How can one protein grip a surface that is charged in some places and greasy in others? That is the problem posed by this site on an S-adenosyl-L-methionine-dependent methyltransferase from Liliopsida (the sequence may be a single domain). Helices and strands present basic, acidic and hydrocarbon side chains close together, and the binder, a nanobody, meets them mostly with its CDR3 loop.

Target: MVWSAENATQAYVRTLEAKNDSTSEPNVAEFISAMAAGNCSRLMIDVCENSAGPTTLALIAAAHQTGGRVICIVPTHDGLRASKATLGELASSVDLIVGDALTLFRSNVDVCSGMPDFVLVDCKMRWSENVFAAARQTMEDNGGKGVAVGYNAMRCHEIDRTELLPIGGGLRVTRVAEKTTRGRSKWVIKVDEYTGEEHVYRITAPRILGLGSDPI

Starting nanobody: QVQLVESGGGLVQTGGSLRLSCAASGRTSIIKTMGWFRQAPGKEREFVSSIILRYGTTFYANSVKGRFTISRDNAKNTVYLQMNSLKAEDTAVYYCAADKVRLLNARDPDVWDYWGQGTQVTVSS

The predicted pose of the binder on its target:
Amino acid sequence: MVWSAENATQAYVRTLEAKNDSTSEPNVAEFISAMAAGNCSRLMIDVCENSAGPTTLALIAAAHQTGGRVICIVPTHDGLRASKATLGELASSVDLIVGDALTLFRSNVDVCSGMPDFVLVDCKMRWSENVFAAARQTMEDNGGKGVAVGYNAMRCHEIDRTELLPIGGGLRVTRVAEKTTRGRSKWVIKVDEYTGEEHVYRITAPRILGLGSDPI
Amino acid sequence: QVQLVESGGGLVQTGGSLRLSCAASGRTSIIKTMGWFRQAPGKEREFVSSIILRYGTTFYANSVKGRFTISRDNAKNTVYLQMNSLKAEDTAVYYCAADKVRLLNARDPDVWDYWGQGTQVTVSS
């Protein structure tokens, strides 16, 4: 996965513009948008507690930069109607599905069409840990790469605090490894042309310029 | 403002085939999903099939899988329902539905904003 600083920046700015009410405080939606766009995400899923909101707008902005698709999962038909109202004309930029997120991921029916590479879960939702785990498993089972993000993560009692970014209500970020090794490093042998001596070098992953890269 | 007009209904014998058409007119550029529901006398309207117009992705009720095929002609703003191997249980008024959102497998009629007038399909023994 190749990081795009331009996509990240443009998605961040577009998210700020789309939210109508800028706050004086850091907002997790802009950060989520930058992560999704910077990772060049092609199929993004927003698992909503109730209905589409600022995180959905963030993924729409990222999709504008990447040309990707956004799927929004809401639990009820009331949530679907509210999402259509909240999104207004932007509703044409998302695919909406009503259902239990855990069931949808485990059945691999409609949600996994196109192999998601960015999944966003509201940790305020009931069973959010199970949903987060199922999302990660879906991406791993497809042999793909991607990022799973939990927001409002300060509400989760089971999260290792070292995985938690202190932005908004807390962000939990987990990178799903590619089939090809994208580990933090790989080993390269280089021969010194003057002495013939072999030197083993460790090449580390690219340094993070954004908050959402390799740190987790 | 979107209007949906169904056609192609009628009387057919068990085992026969029919092809329904639904033509959309008006502000058709806003329509992202189209589909078919049906209502037998005394029953609630039930999902039959739907299609995401841009991608061609299709969804079917279990009762019609393998027998019915939904298709689209985006140039004509029209969707079709090819109904094969018809059974008496398929007798119903068939309604075209549409929505401005890409609805993935939305089977509840209450989430669809636009409806046609319906066309009668009668399958005789």

All structures and binding effects here are computational predictions, with no experimental measurements behind them. Numbering is sequential along each chain rather than by an antibody scheme. Each round changes the baseline, the best design so far.

## Round 1: position 55

Q: The binder's Y55, in CDR2, only grazes the target's R69 and D95. What does Y55→W do?

A: Predicted affinity is about the same, and the baseline stays. Tryptophan lies more fully against both residues, but that extra contact apparently adds little.

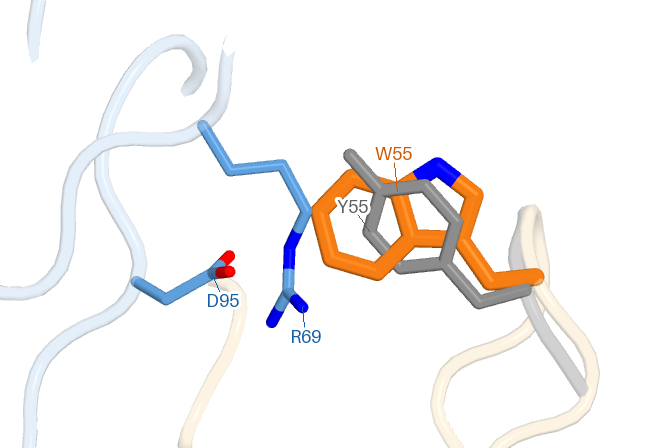
Y55→W near the target's R69 and D95, with the old side chain gray, the new one orange and target residues blue. Throughout, dashed lines are the polar contacts of just the one model drawn; the text goes by what most predictions agree on, which may be fewer bonds.

## Round 2: position 111

Q: The binder's V111, in CDR3, rests against the target's H77 and L80, and its backbone hydrogen-bonds to K84. How does V111→L fare?

A: It is a poorer predicted binder and is dropped. No reliable pose emerges, so the cause is uncertain; leucine may be too long for this spot against the helix.

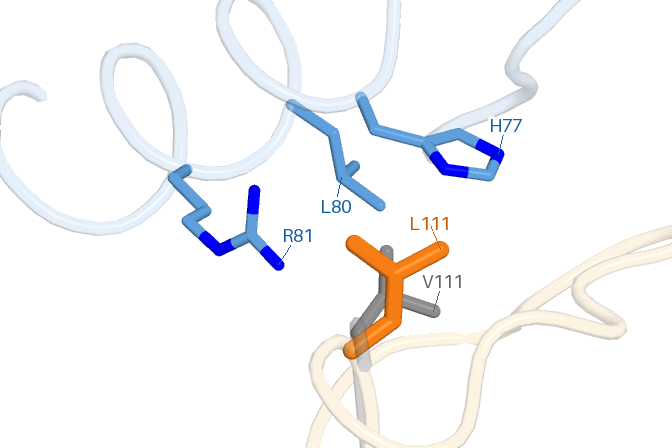
Binder change V111→L beside the target's H77, L80 and R81.

## Round 3: positions 101 and 103

Q: In CDR3, V101 touches the target's K84 and L96, while L103 touches L80. What follows from V101→W with L103→V?

A: The calculation disfavors the pair, so neither is kept. The binder's placement becomes uncertain. Tryptophan might crowd the site, or valine might fall short of L80, but their effects cannot be separated.

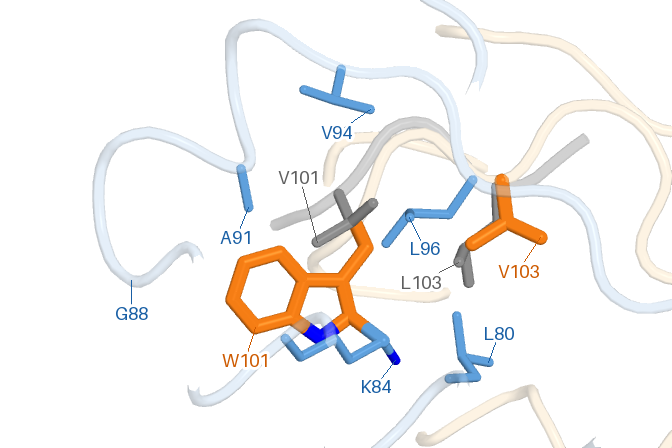
V101→W and L103→V among the target's L80, K84, A91, V94 and L96.

## Round 4: position 102

Q: CDR3's R102 lies along the target's D95 and forms a salt bridge with it. It also hydrogen-bonds to the backbone of S92 and pairs backbone to backbone with L96. What about R102→Y?

A: The modelled interaction gets much weaker, and the change is discarded. There is no dependable pose to inspect, though a rigid ring may fit poorly so close to the target's strand.

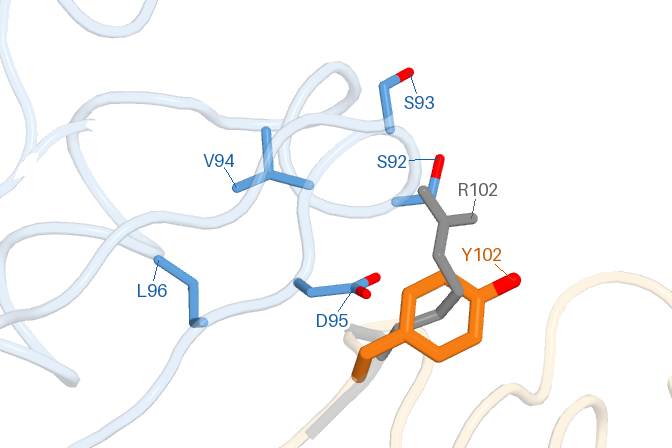
R102→Y alongside target residues S92 through L96.

## Round 5: positions 99 and 113

Q: The CDR3 residues D99 and D113 each form a salt bridge with the target's K84. What happens with D99→Q and D113→N together?

A: The variant comes out far behind in the prediction and is set aside. Its pose is unresolved. Amides can hydrogen-bond but cannot balance lysine's charge, a likely explanation, although this round does not show which aspartate matters more.

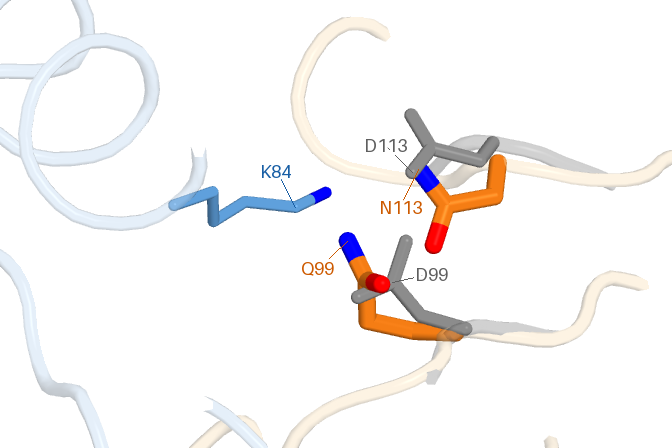
D99→Q and D113→N near the target's K84, overlaid on the baseline pose.

## Round 6: position 102

Q: The binder's R102 still contacts the target's S92, D95 and L96. How does R102→I compare?

A: Isoleucine is expected to reduce affinity, so arginine remains. The model settles on no trustworthy arrangement. Like tyrosine, this branched side chain may be awkward to accommodate beside the strand.

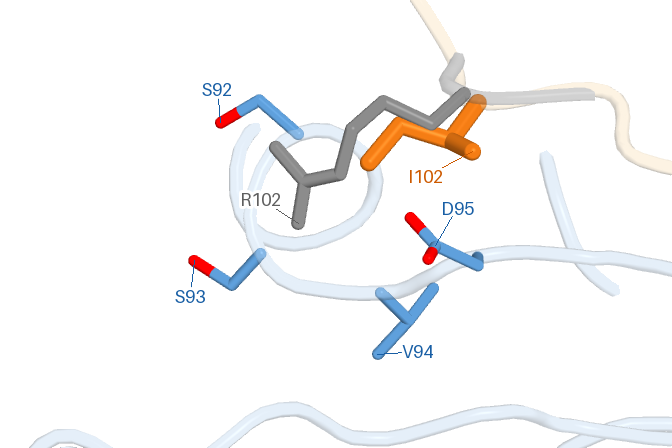
R102→I near target residues S92 through D95, overlaid on the baseline pose.

## Round 7: position 105

Q: N105, in CDR3, has no lasting contact with the target. What is the effect of N105→T?

A: The modelled interaction gets weaker, and the baseline holds. With no reliable pose, the contacts offer no explanation. Threonine's branching might alter the shape of the loop.

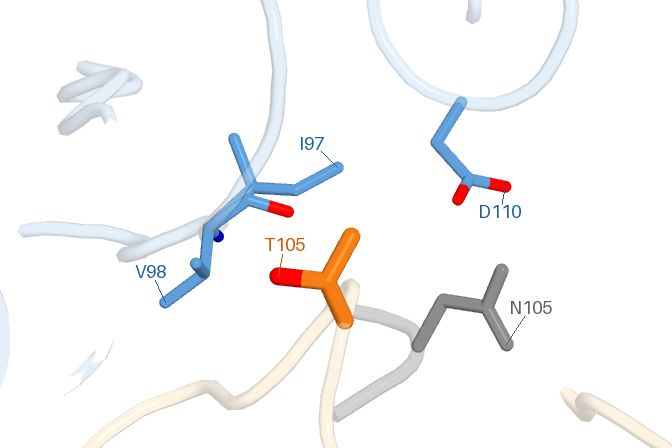
N105→T near the target's I97, V98 and D110, overlaid on the baseline pose.

## Round 8: position 104

Q: CDR3's L104 sits against the target's D95 and I97 and pairs with the backbone of L96. What does L104→R bring?

A: The prediction is essentially level, and leucine stays. Arginine preserves those contacts, adding a salt bridge to D95 and a hydrogen bond to the backbone of the target's D110. It also approaches the target's positive R69, and repulsion may cancel the gains.

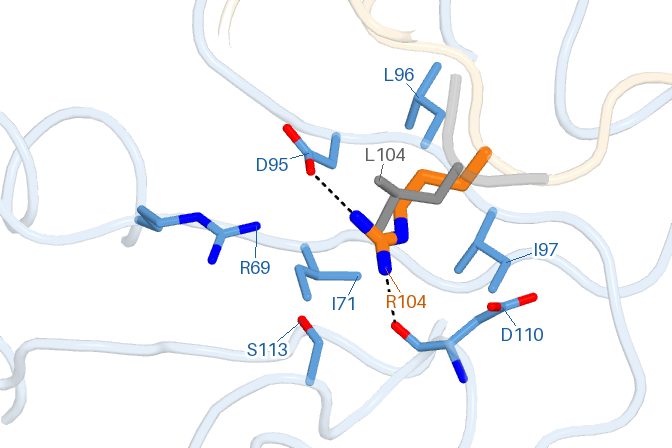
L104→R with the target's R69, D95, L96, I97 and D110.

## Round 9: position 102

Q: The binder's R102 reaches the target's S92 and D95 with its side chain, and L96 with its backbone. How does R102→G turn out?

A: Glycine is expected to enhance affinity, and this design becomes the baseline. The side-chain contacts vanish, but the backbone bond to L96 survives. The binder's V101 now touches A91, L104 touches the target's V111, and N105 hydrogen-bonds to the backbone of V98.

Glycine's small size and flexibility probably let the loop settle along the strand. Tyrosine and isoleucine also give up the salt bridge, but offer no such freedom in return.

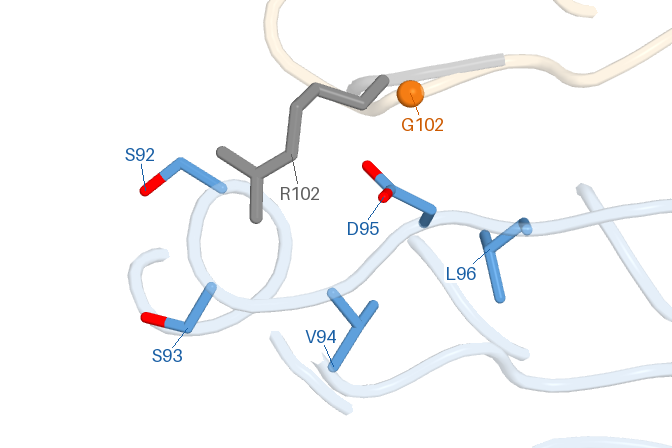
R102→G alongside target residues S92 through L96.

## Round 10: position 113

Q: The binder's D113 forms a salt bridge with the target's K84. What comes of D113→Y?

A: This variant falls behind in the prediction and is not kept. Tyrosine finds no stable contact, and the binder's N105 loses touch with I97. As in round 5, the result suggests that K84 needs a negative partner here.

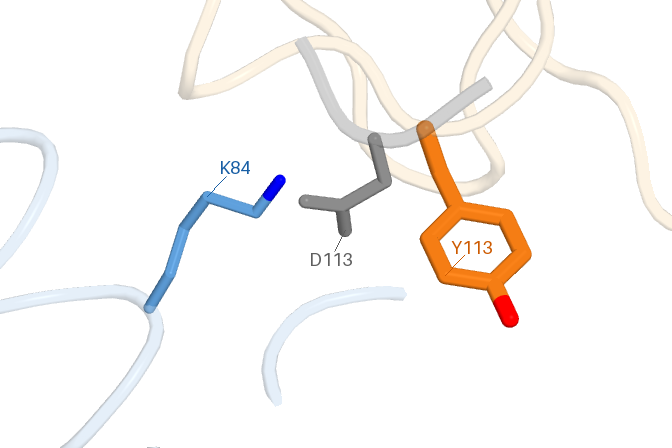
D113→Y near the target's K84.

## Round 11: position 108

Q: In the baseline, CDR3's D108 leans on the target's H77 and forms a salt bridge with R81. What does D108→E do?

A: It gives a better predicted binder and is carried forward. Glutamate keeps both contacts. Elsewhere, the binder's D110 gains a salt bridge to R81 and L104 pairs with the backbone of V98, while N105 loses contact with I97. The longer acid may give the loop room to adjust without leaving R81.

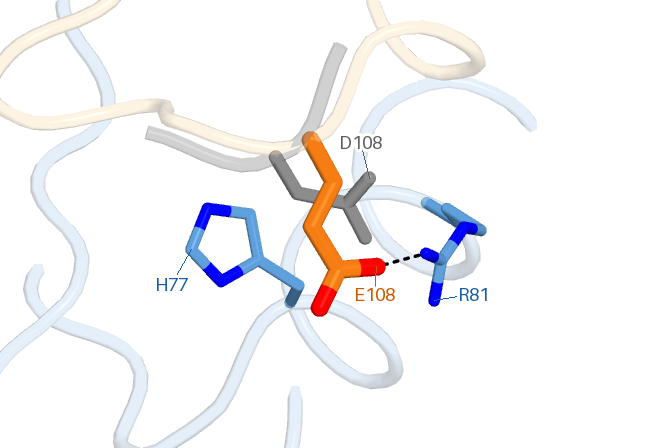
D108→E beside the target's H77 and R81.

## Round 12: position 57

Q: T57, in CDR2, touches the target's D110. How is T57→I judged?

A: The calculation disfavors it, so threonine stays. Isoleucine touches the target's D110, V111 and S113, a broader contact that does not explain the loss. Placing hydrocarbon against an acid may carry a cost.

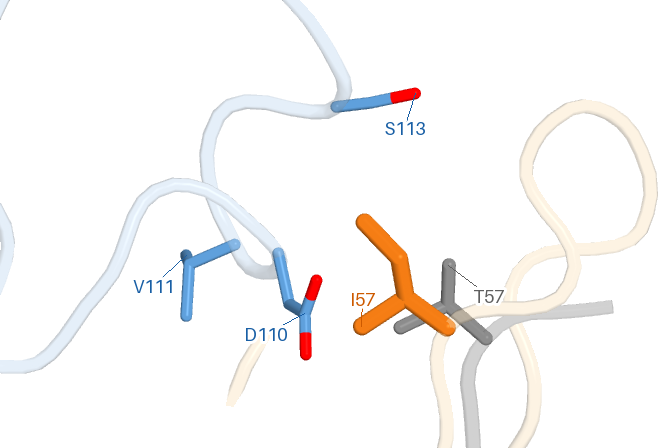
T57→I near the target's D110, V111 and S113.

## Round 13: position 32

Q: K32, in CDR1, hydrogen-bonds to the backbone of the target's S92 and V94 and forms a salt bridge with D95. What results from K32→R?

A: Expected affinity hardly moves, leaving the baseline in place. Arginine keeps the bonds to S92 and D95 and rests against S92, but loses V94. The binder's L104 and N105 gain packing contacts, while backbone bonds from L104 to V98 and R107 to H77 disappear. These shifts seem to balance.

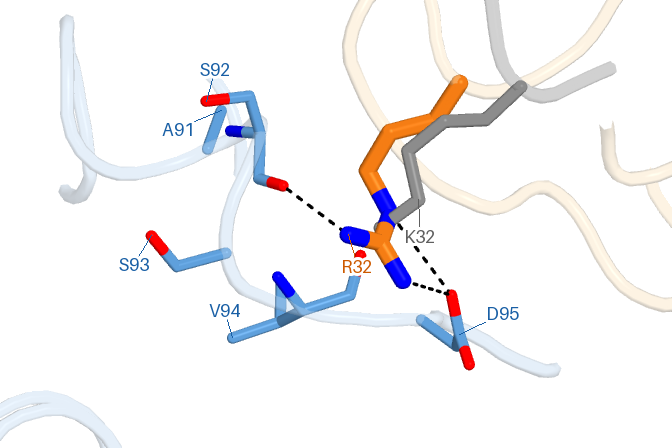
K32→R near the target's S92, V94 and D95.

## Round 14: positions 101 and 104

Q: The binder's V101 touches the target's K84, A91 and L96. L104 touches I97 and pairs with the backbone of L96 and V98. What happens with V101→P and L104→I?

A: The pair comes out ahead in the prediction, and both changes are kept. Their old contacts persist, with proline also reaching V94 and isoleucine the target's V111. The binder's K100 now meets A91 and S92, and N105's backbone bonds to H77, though K32 loses its hydrogen bond to S92. Proline may stiffen the loop and isoleucine suits extended strands, but neither can be credited alone.

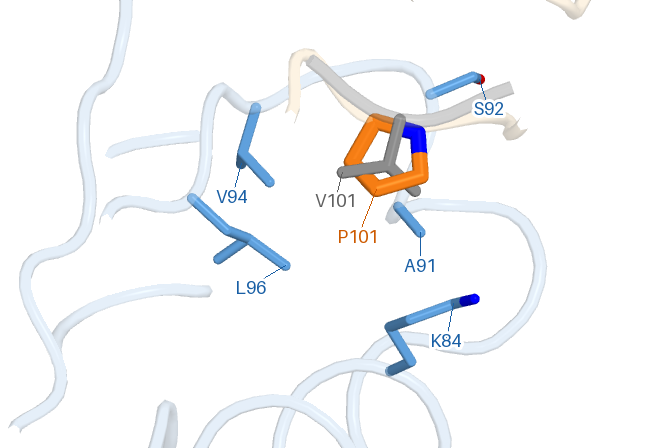
V101→P among the target's K84, A91, S92, V94 and L96.

## What the target wants

The best design carries V101→P, R102→G, L104→I and D108→E. It is a far better predicted binder than the start, with a confidently modelled interface.

Final nanobody: QVQLVESGGGLVQTGGSLRLSCAASGRTSIIKTMGWFRQAPGKEREFVSSIILRYGTTFYANSVKGRFTISRDNAKNTVYLQMNSLKAEDTAVYYCAADKPGLINAREPDVWDYWGQGTQVTVSS

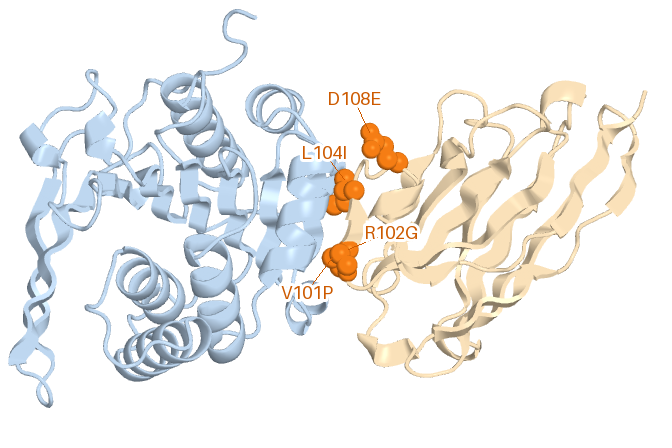
The final complex, with the target pale blue, the binder pale orange and side chains that differ from the start as orange spheres.

The predictions favor a CDR3 that runs along the target's strand, with backbone bonds from G102 to V94 and L96, and from I104 to L96 and V98. Glycine is preferred at binder position 102, even at the price of a salt bridge. Nonpolar side chains of modest size flank it: P101 near A91, V94 and L96, L103 against L80, and I104 against I97.

The basic helix calls for acids, with the binder's D99 and D113 facing K84, and E108 and D110 facing R81. Between them, the binder's V111 fits against H77 and L80.

The calculations argue against neutralizing the partners of K84, putting tyrosine or isoleucine at binder position 102, lengthening 111 to leucine, or combining W101 with V103. They also prefer asparagine to threonine at 105, and threonine to isoleucine at 57. Added contact alone, as at 55 and 57, brings no predicted gain.